# Side chains at the interface of a minibinder and the TBC1D9 GRAM domain

The surface covered by this 92-residue minibinder comprised an exposed strand edge, a neighboring patch of aromatic and aliphatic side chains, and a short helix leading into a loop. It belongs to the GRAM domain of human TBC1 domain family member 9.

Target sequence: VKFHRLFGMPEEEKLVNYYSCSYWKGKVPRQGWMYLSINHLCFYSFLMGREAKLVIRWVDITQLEKNA

Starting binder sequence: MSDEELERLVESMFEKARRGGTATMKVSPEEALRELVLISETFARAARREGLKEVQASVDDPYIPLRLVFVLESGNEITLTIDRNGIVRISN

Predicted structure:
């Protein structure tokens, strides 16, 4: 698996594991792969010559209250 | 909570959901990054051990920014959600 090249990640962004995955963007599922790394959750799809990538930082998933 | 204690908790949540139940936990604000990574990976590993066909992911909902459905070869679908307040819910 070429996680670092696919997402432009430095070597320090260690890959934890990866899984076959379909992900939804709107009403259309995209078949590909889910990658879990120490700071990012990433999705990659390559179908019919088209590439799709989604990169999410784990720290951005929750929006914990900082000031009330 | 140590990595080992968290992994043990998460595996028990997975088992409860596999049997048709529901389990929840709250991610610690101070350790959210580490906990979210470990929780997600531990559930995915547990699902893989049970016979995982695929993961189905949704990240478009602003109120539930991560929803993962672990589709098992048995036909079971175990859903993991993480909401904006750090509540992790596992259900079948």

All structures and binding effects described here were computed, not measured.

At the start, the binder's second helix lay across target Trp58 and Tyr19, its second strand paired with the target strand around Ser22, and its later strands and loops approached target Ile61 and Gln63. Each design was made by mutating the running best and was compared with it.

## The second helix, the paired strand and the rim

Leu36Val, in the binder's second helix, scored far below the starting design. Valine still touched target Trp58 and added Thr62, but binder Ser40 lost Trp58, and binder Leu33 lost target Asn39 and Val59. The shorter, branched side chain may have changed how this version of the helix sat.

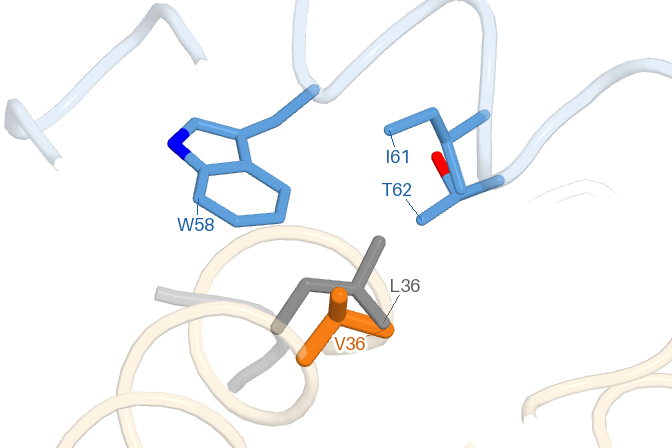
Leu36Val beside target Trp58, Ile61 and Thr62, with the old side chain in gray, the new one in orange and target residues in blue. In every panel, a dashed line is a polar contact in that particular model; the text counts only contacts that most of the models share.

Ala57Gln, in the binder's second strand, was strongly disfavored by the calculation. Alanine had formed backbone hydrogen bonds with target Ser22 and Trp24 while resting against Tyr23 and Phe43. The mutant could not be placed reliably, so it is only an inference that a polar amide suited this aromatic patch poorly.

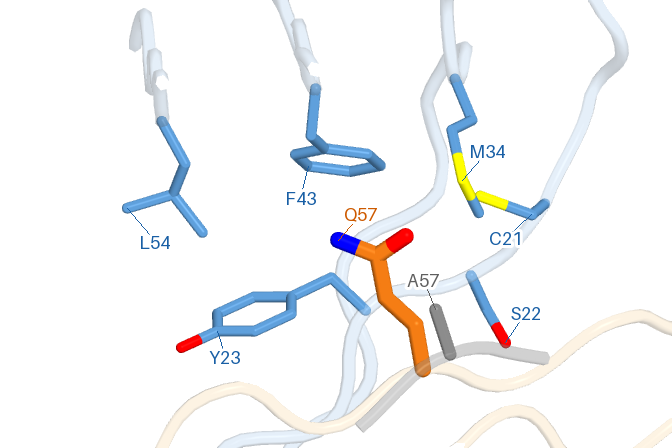
Ala57Gln among target Cys21, Tyr23, Met34 and Phe43.

Asn85Tyr, in a binder loop, scored about level with the start and was set aside. Asparagine had grazed target Leu64, whereas tyrosine reached Asn67. Other contacts came and went, with no evident net benefit.

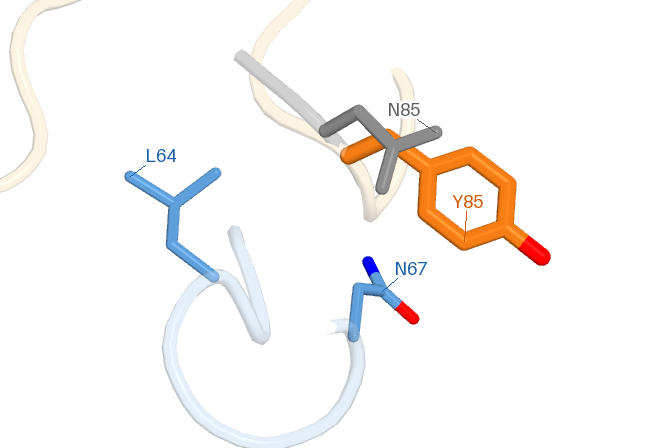
Asn85Tyr near target Leu64 and Asn67.

Ser40Val, in the second helix, scored above the start and became the running best. Serine had met only target Trp58, while valine lay against both Trp58 and target Leu36. Replacing a hydroxyl-bearing side chain with a hydrocarbon probably filled the space between these nonpolar residues better.

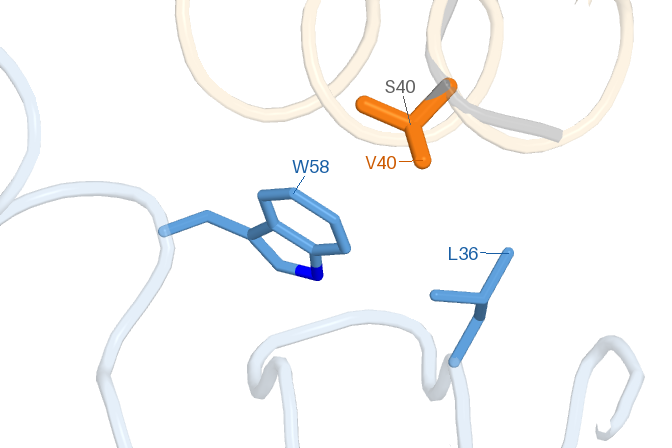
Ser40Val with target Leu36 and Trp58.

Asp83Ser, in the binder's fourth strand, left the score essentially unchanged and was not kept. Both side chains only skimmed target Ile61 and Thr62, suggesting that the charge mattered little there.

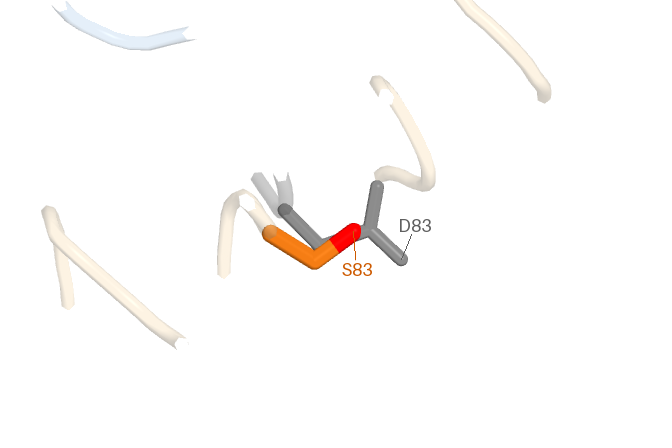
Asp83Ser, with no target residue near enough to be drawn.

The combination of Val40Asn, Pro62His and Leu68Val was far inferior by the score. Binder Val40 had bridged target Leu36 and Trp58, third-strand Leu68 had touched target Met34, and loop residue Pro62 had lacked a steady partner. No dependable bound structure emerged. Putting an amide at the nonpolar site of binder position 40 was a plausible cause, but the mutations could not be separated.

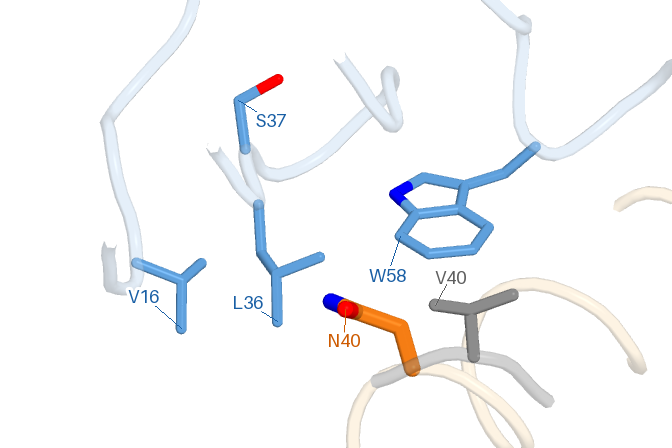
Val40Asn near target Val16, Leu36, Ser37 and Trp58, with the old binder superimposed on the new pose.

## Around target Trp58 and Tyr19

Together, Leu33Ala, Val55Ile and Asp60Glu roughly tied with the running best and were not retained. In the helix, alanine kept target Trp58 but gave up Asn39 and Val59. In the strand, isoleucine added target Tyr19, and in the following loop, glutamate preserved a hydrogen bond to the backbone of target Gly26. Opposing effects could have cancelled.

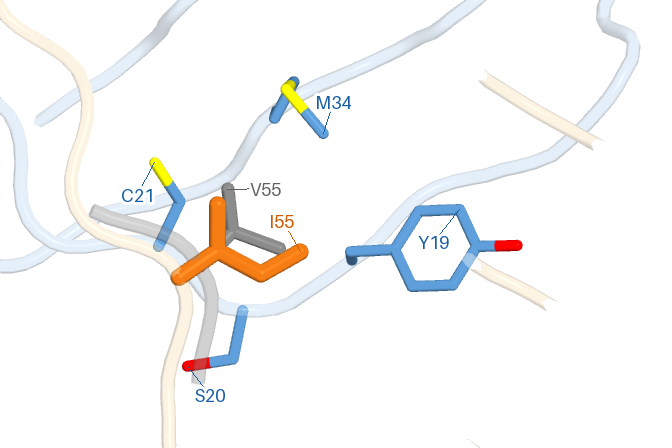
Val55Ile beside target Tyr19, Ser20, Cys21 and Met34.

The calculation disfavored Ala44Tyr, farther along the second helix. Tyrosine met target Tyr19 just as alanine had, but binder Arg48 lost both its contact with that ring and its hydrogen bond to the backbone of target Tyr18. The new ring may have displaced its neighbor without finding an additional partner.

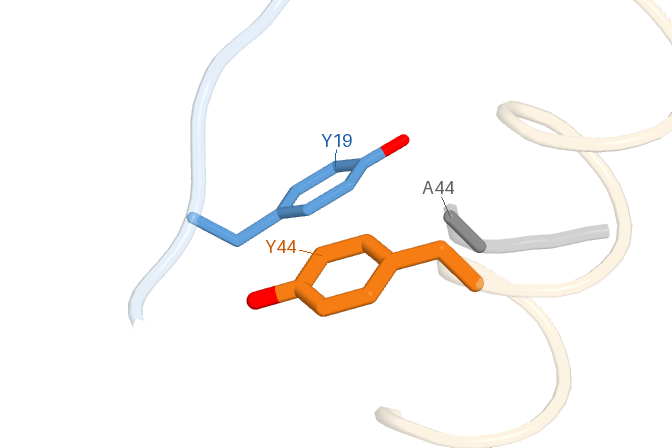
Ala44Tyr next to target Tyr19.

Leu36Val, now made with binder Val40 present, scored about the same as the running best and was left out. Either residue touched target Trp58. This mutation had been very costly alongside binder Ser40, so Val40 may have steadied the helix enough to tolerate it. A substitution's effect can depend heavily on its neighbors.

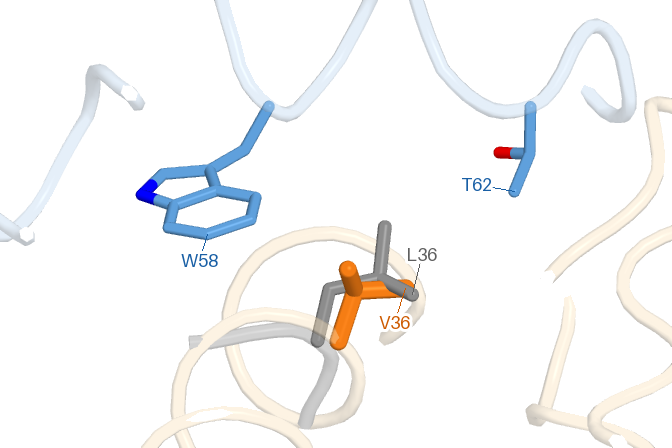
Leu36Val with target Trp58 and Thr62.

Leu33Ser was slightly superior by the score and was carried forward. Leucine, early in the second helix, had leaned on target Asn39, Trp58 and Val59, all of which serine hardly reached. The contacts did not explain this small gain.

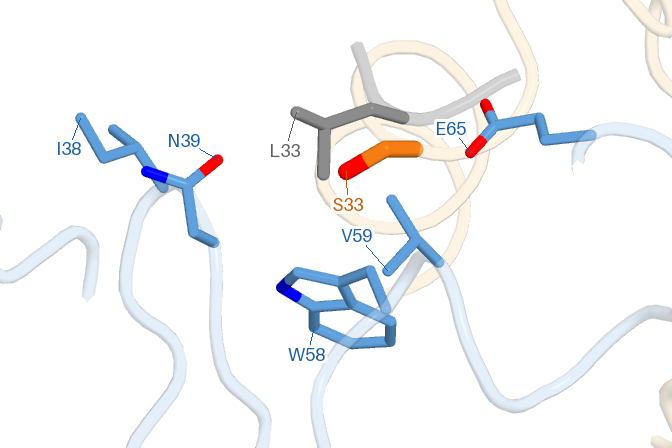
Leu33Ser near target Ile38, Asn39, Trp58 and Val59.

## The target loop and the ends of the binder helix

Val27Trp, in the loop before the second helix, scored below the running best. Valine had brushed target Leu64, and tryptophan settled against Thr62. Meanwhile binder Pro29 lost target Leu64, binder Ile82 lost Ile61, and binder Arg84 lost its backbone bond to Gln63. The bulky ring seemingly disturbed this whole edge of the interface.

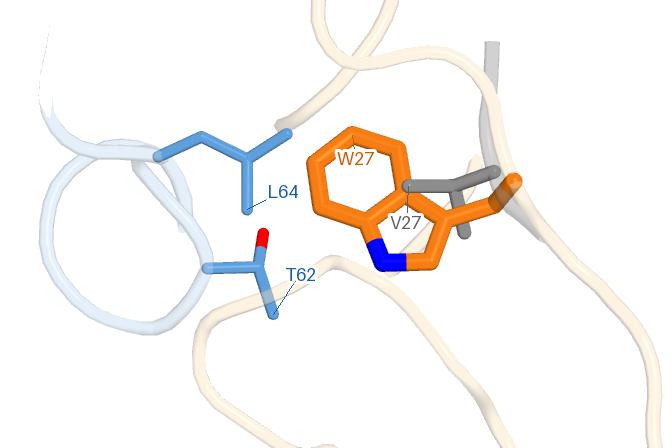
Val27Trp beside target Thr62 and Leu64.

A design bearing Pro29His, Glu41Leu and Arg48Val was inferior by the score. Histidine, in the loop, kept target Leu64 and bonded to the backbone of Glu65. In the helix, leucine retained target Val16 but could not make glutamate's hydrogen bonds to Asn17 and Tyr19, while valine lacked arginine's bond to the target Tyr18 backbone. The missing polar contacts were a likely cost, though no mutation was isolated.

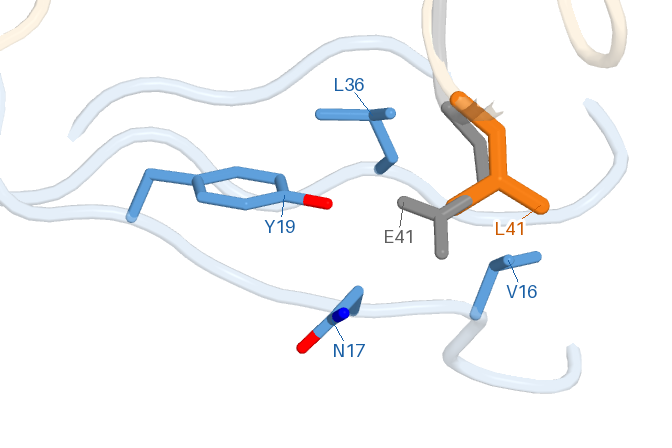
Glu41Leu among target Val16, Asn17, Tyr19 and Leu36.

Ser33Phe paired with Asn85Ile was disfavored by the calculation. Both positions went from glancing contact to packing, phenylalanine against target Val59 and isoleucine against target Leu64. Binder Arg84 also switched its backbone bond from target Gln63 to Leu64. Either mutation might have carried the penalty, and their added nonpolar contact did not offset it.

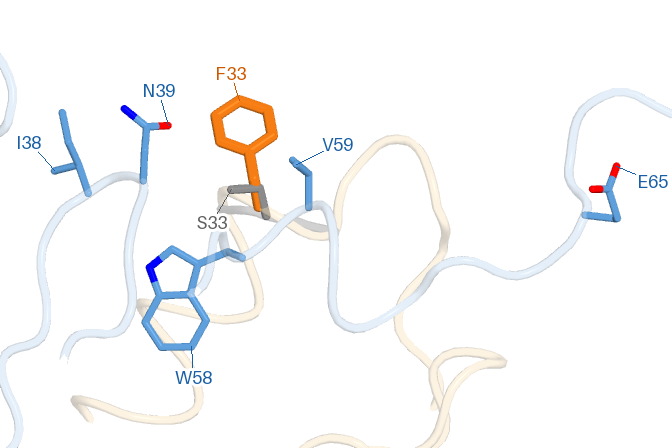
Ser33Phe near target Ile38, Asn39, Trp58 and Val59.

With Ile82Leu, in the fourth strand, the score hardly moved, and isoleucine stayed. Both isomers rested on target Ile61, which apparently accepted either shape.

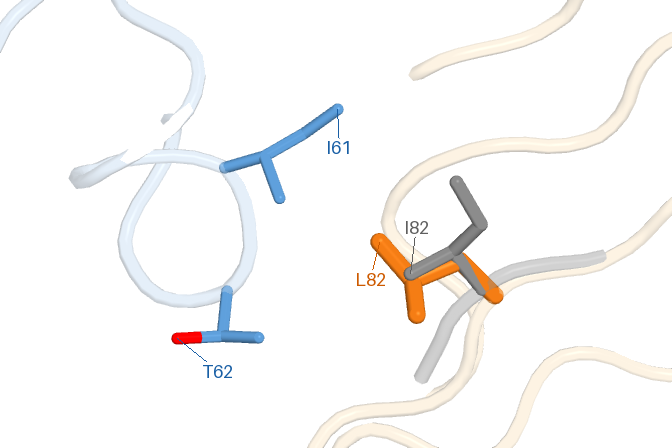
Ile82Leu beside target Ile61 and Thr62.

## The target sheet and the helix lying across it

Arg48Lys with Ala57Met scored above the running best, and both were carried forward. Lysine gave up arginine's bond to the target Tyr18 backbone and scarcely reached Tyr19. Methionine preserved alanine's strand pairing and aromatic contacts while extending to target Cys21, Met34 and Leu41. A flexible nonpolar chain filling this patch would explain the contrast with the similarly sized glutamine, although methionine was never tested alone.

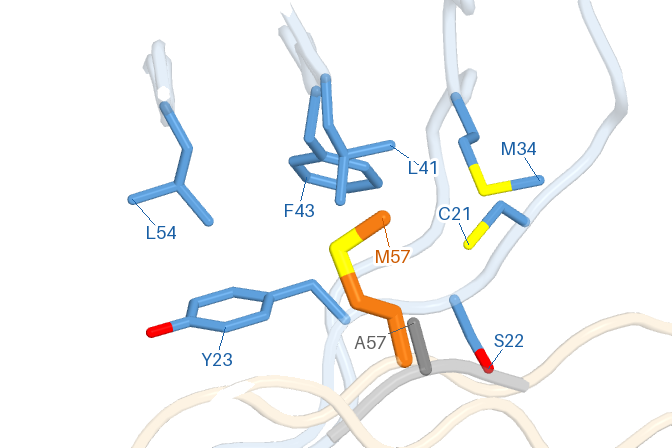
Ala57Met among target Cys21, Tyr23, Met34, Leu41 and Phe43.

The calculation neither favored nor disfavored Glu41Asp, so the running best stood. The shorter acid maintained the hydrogen bonds to target Asn17 and Tyr19 and now touched target Leu36. Either carboxylate seemed able to serve this polar site.

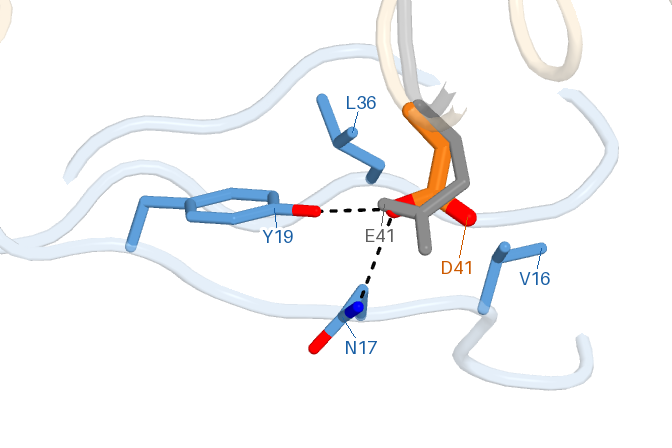
Glu41Asp with target Val16, Asn17, Tyr19 and Leu36.

Ala44Phe plus Gln56Thr scored on a par with the running best and was not adopted. Phenylalanine kept target Tyr19 and added Met34, while threonine, in the second strand, touched target Trp24 as glutamine had. Binder Met57 lost target Cys21 and Leu41, so packing may simply have been redistributed.

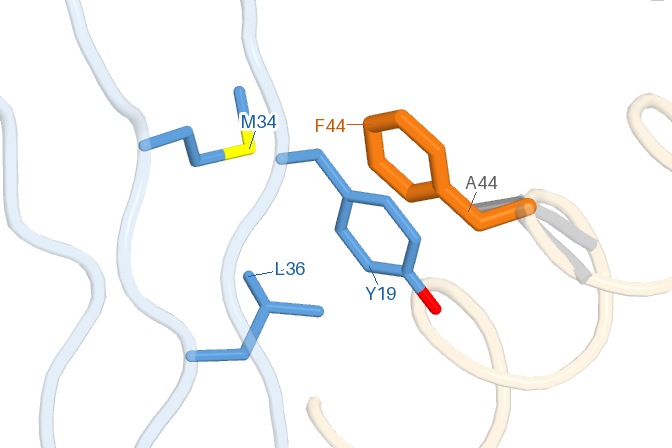
Ala44Phe beside target Tyr19, Met34 and Leu36.

Ala32Val, Glu41Asp and Val55Ile together scored slightly above the running best and replaced it. In the helix, valine reached target Val59 where alanine had had no steady contact, and aspartate kept the bonds to target Asn17 and Tyr19. Isoleucine added target Tyr19, although binder Met57 lost Cys21 and Met34. Since Glu41Asp alone had made little difference, the gain perhaps involved one or both of the larger nonpolar residues.

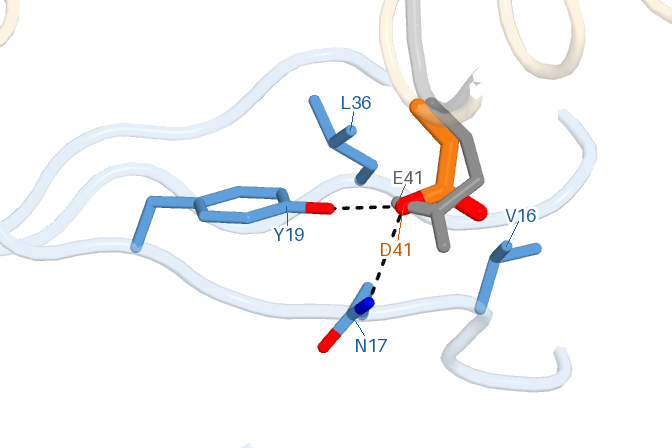
Glu41Asp amid target Val16, Asn17, Tyr19 and Leu36.

Ser33Pro was about equal by the score, and serine remained. Serine by now touched target Trp58, and proline added Ile38 and Asn39. Proline is often tolerated near the start of a helix, but its extra contacts brought no predicted gain in binding.

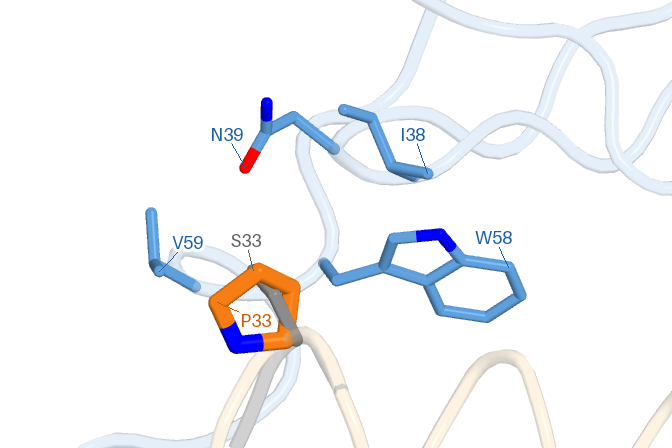
Ser33Pro near target Ile38, Asn39, Trp58 and Val59.

## The whole interface

The best design overall carried Ala32Val, Leu33Ser, Ser40Val, Glu41Asp, Arg48Lys, Val55Ile and Ala57Met. It scored far above the start, and its interface was predicted with confidence.

Final binder sequence: MSDEELERLVESMFEKARRGGTATMKVSPEEVSRELVLIVDTFARAAKREGLKEIQMSVDDPYIPLRLVFVLESGNEITLTIDRNGIVRISN

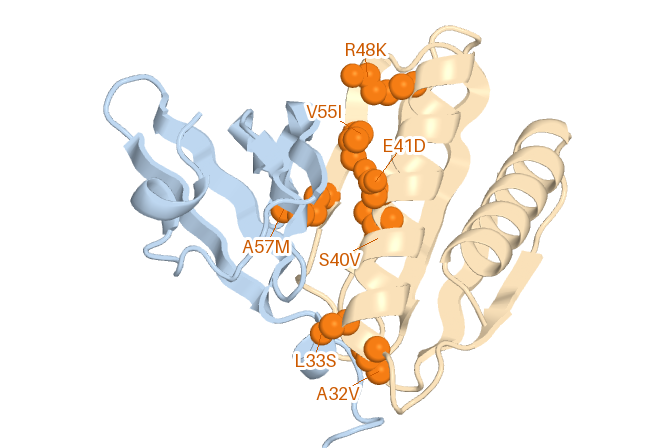
The final complex, with the target in pale blue, the binder in pale orange and side chains that differ from the start as orange spheres.

The predictions favored a binder helix with a nonpolar face against target Trp58 and Leu36, supplied by binder Leu36, Val37 and Val40. Valine at position 40 gave the clearest gain from a single mutation. At binder position 41, either acidic residue provided hydrogen bonds to target Asn17 and Tyr19, while at position 33 serine had a slight edge over leucine and proline did about as well as serine.

In the binder's second strand, the favored designs kept backbone pairing with target Ser22 and Trp24 and presented nonpolar side chains at positions 55 and 57. The support for isoleucine and methionine there, like that for binder Val32, came only from combined mutations. Binder Pro65, Leu66 and an aliphatic residue at position 82 covered target Ile61.

The predictions argued against glutamine at binder position 57, tryptophan at 27, tyrosine at 44, and valine at 36 when serine occupied 40. More tentatively, because other mutations accompanied them, they also disfavored asparagine at 40, leucine at 41 and phenylalanine at 33.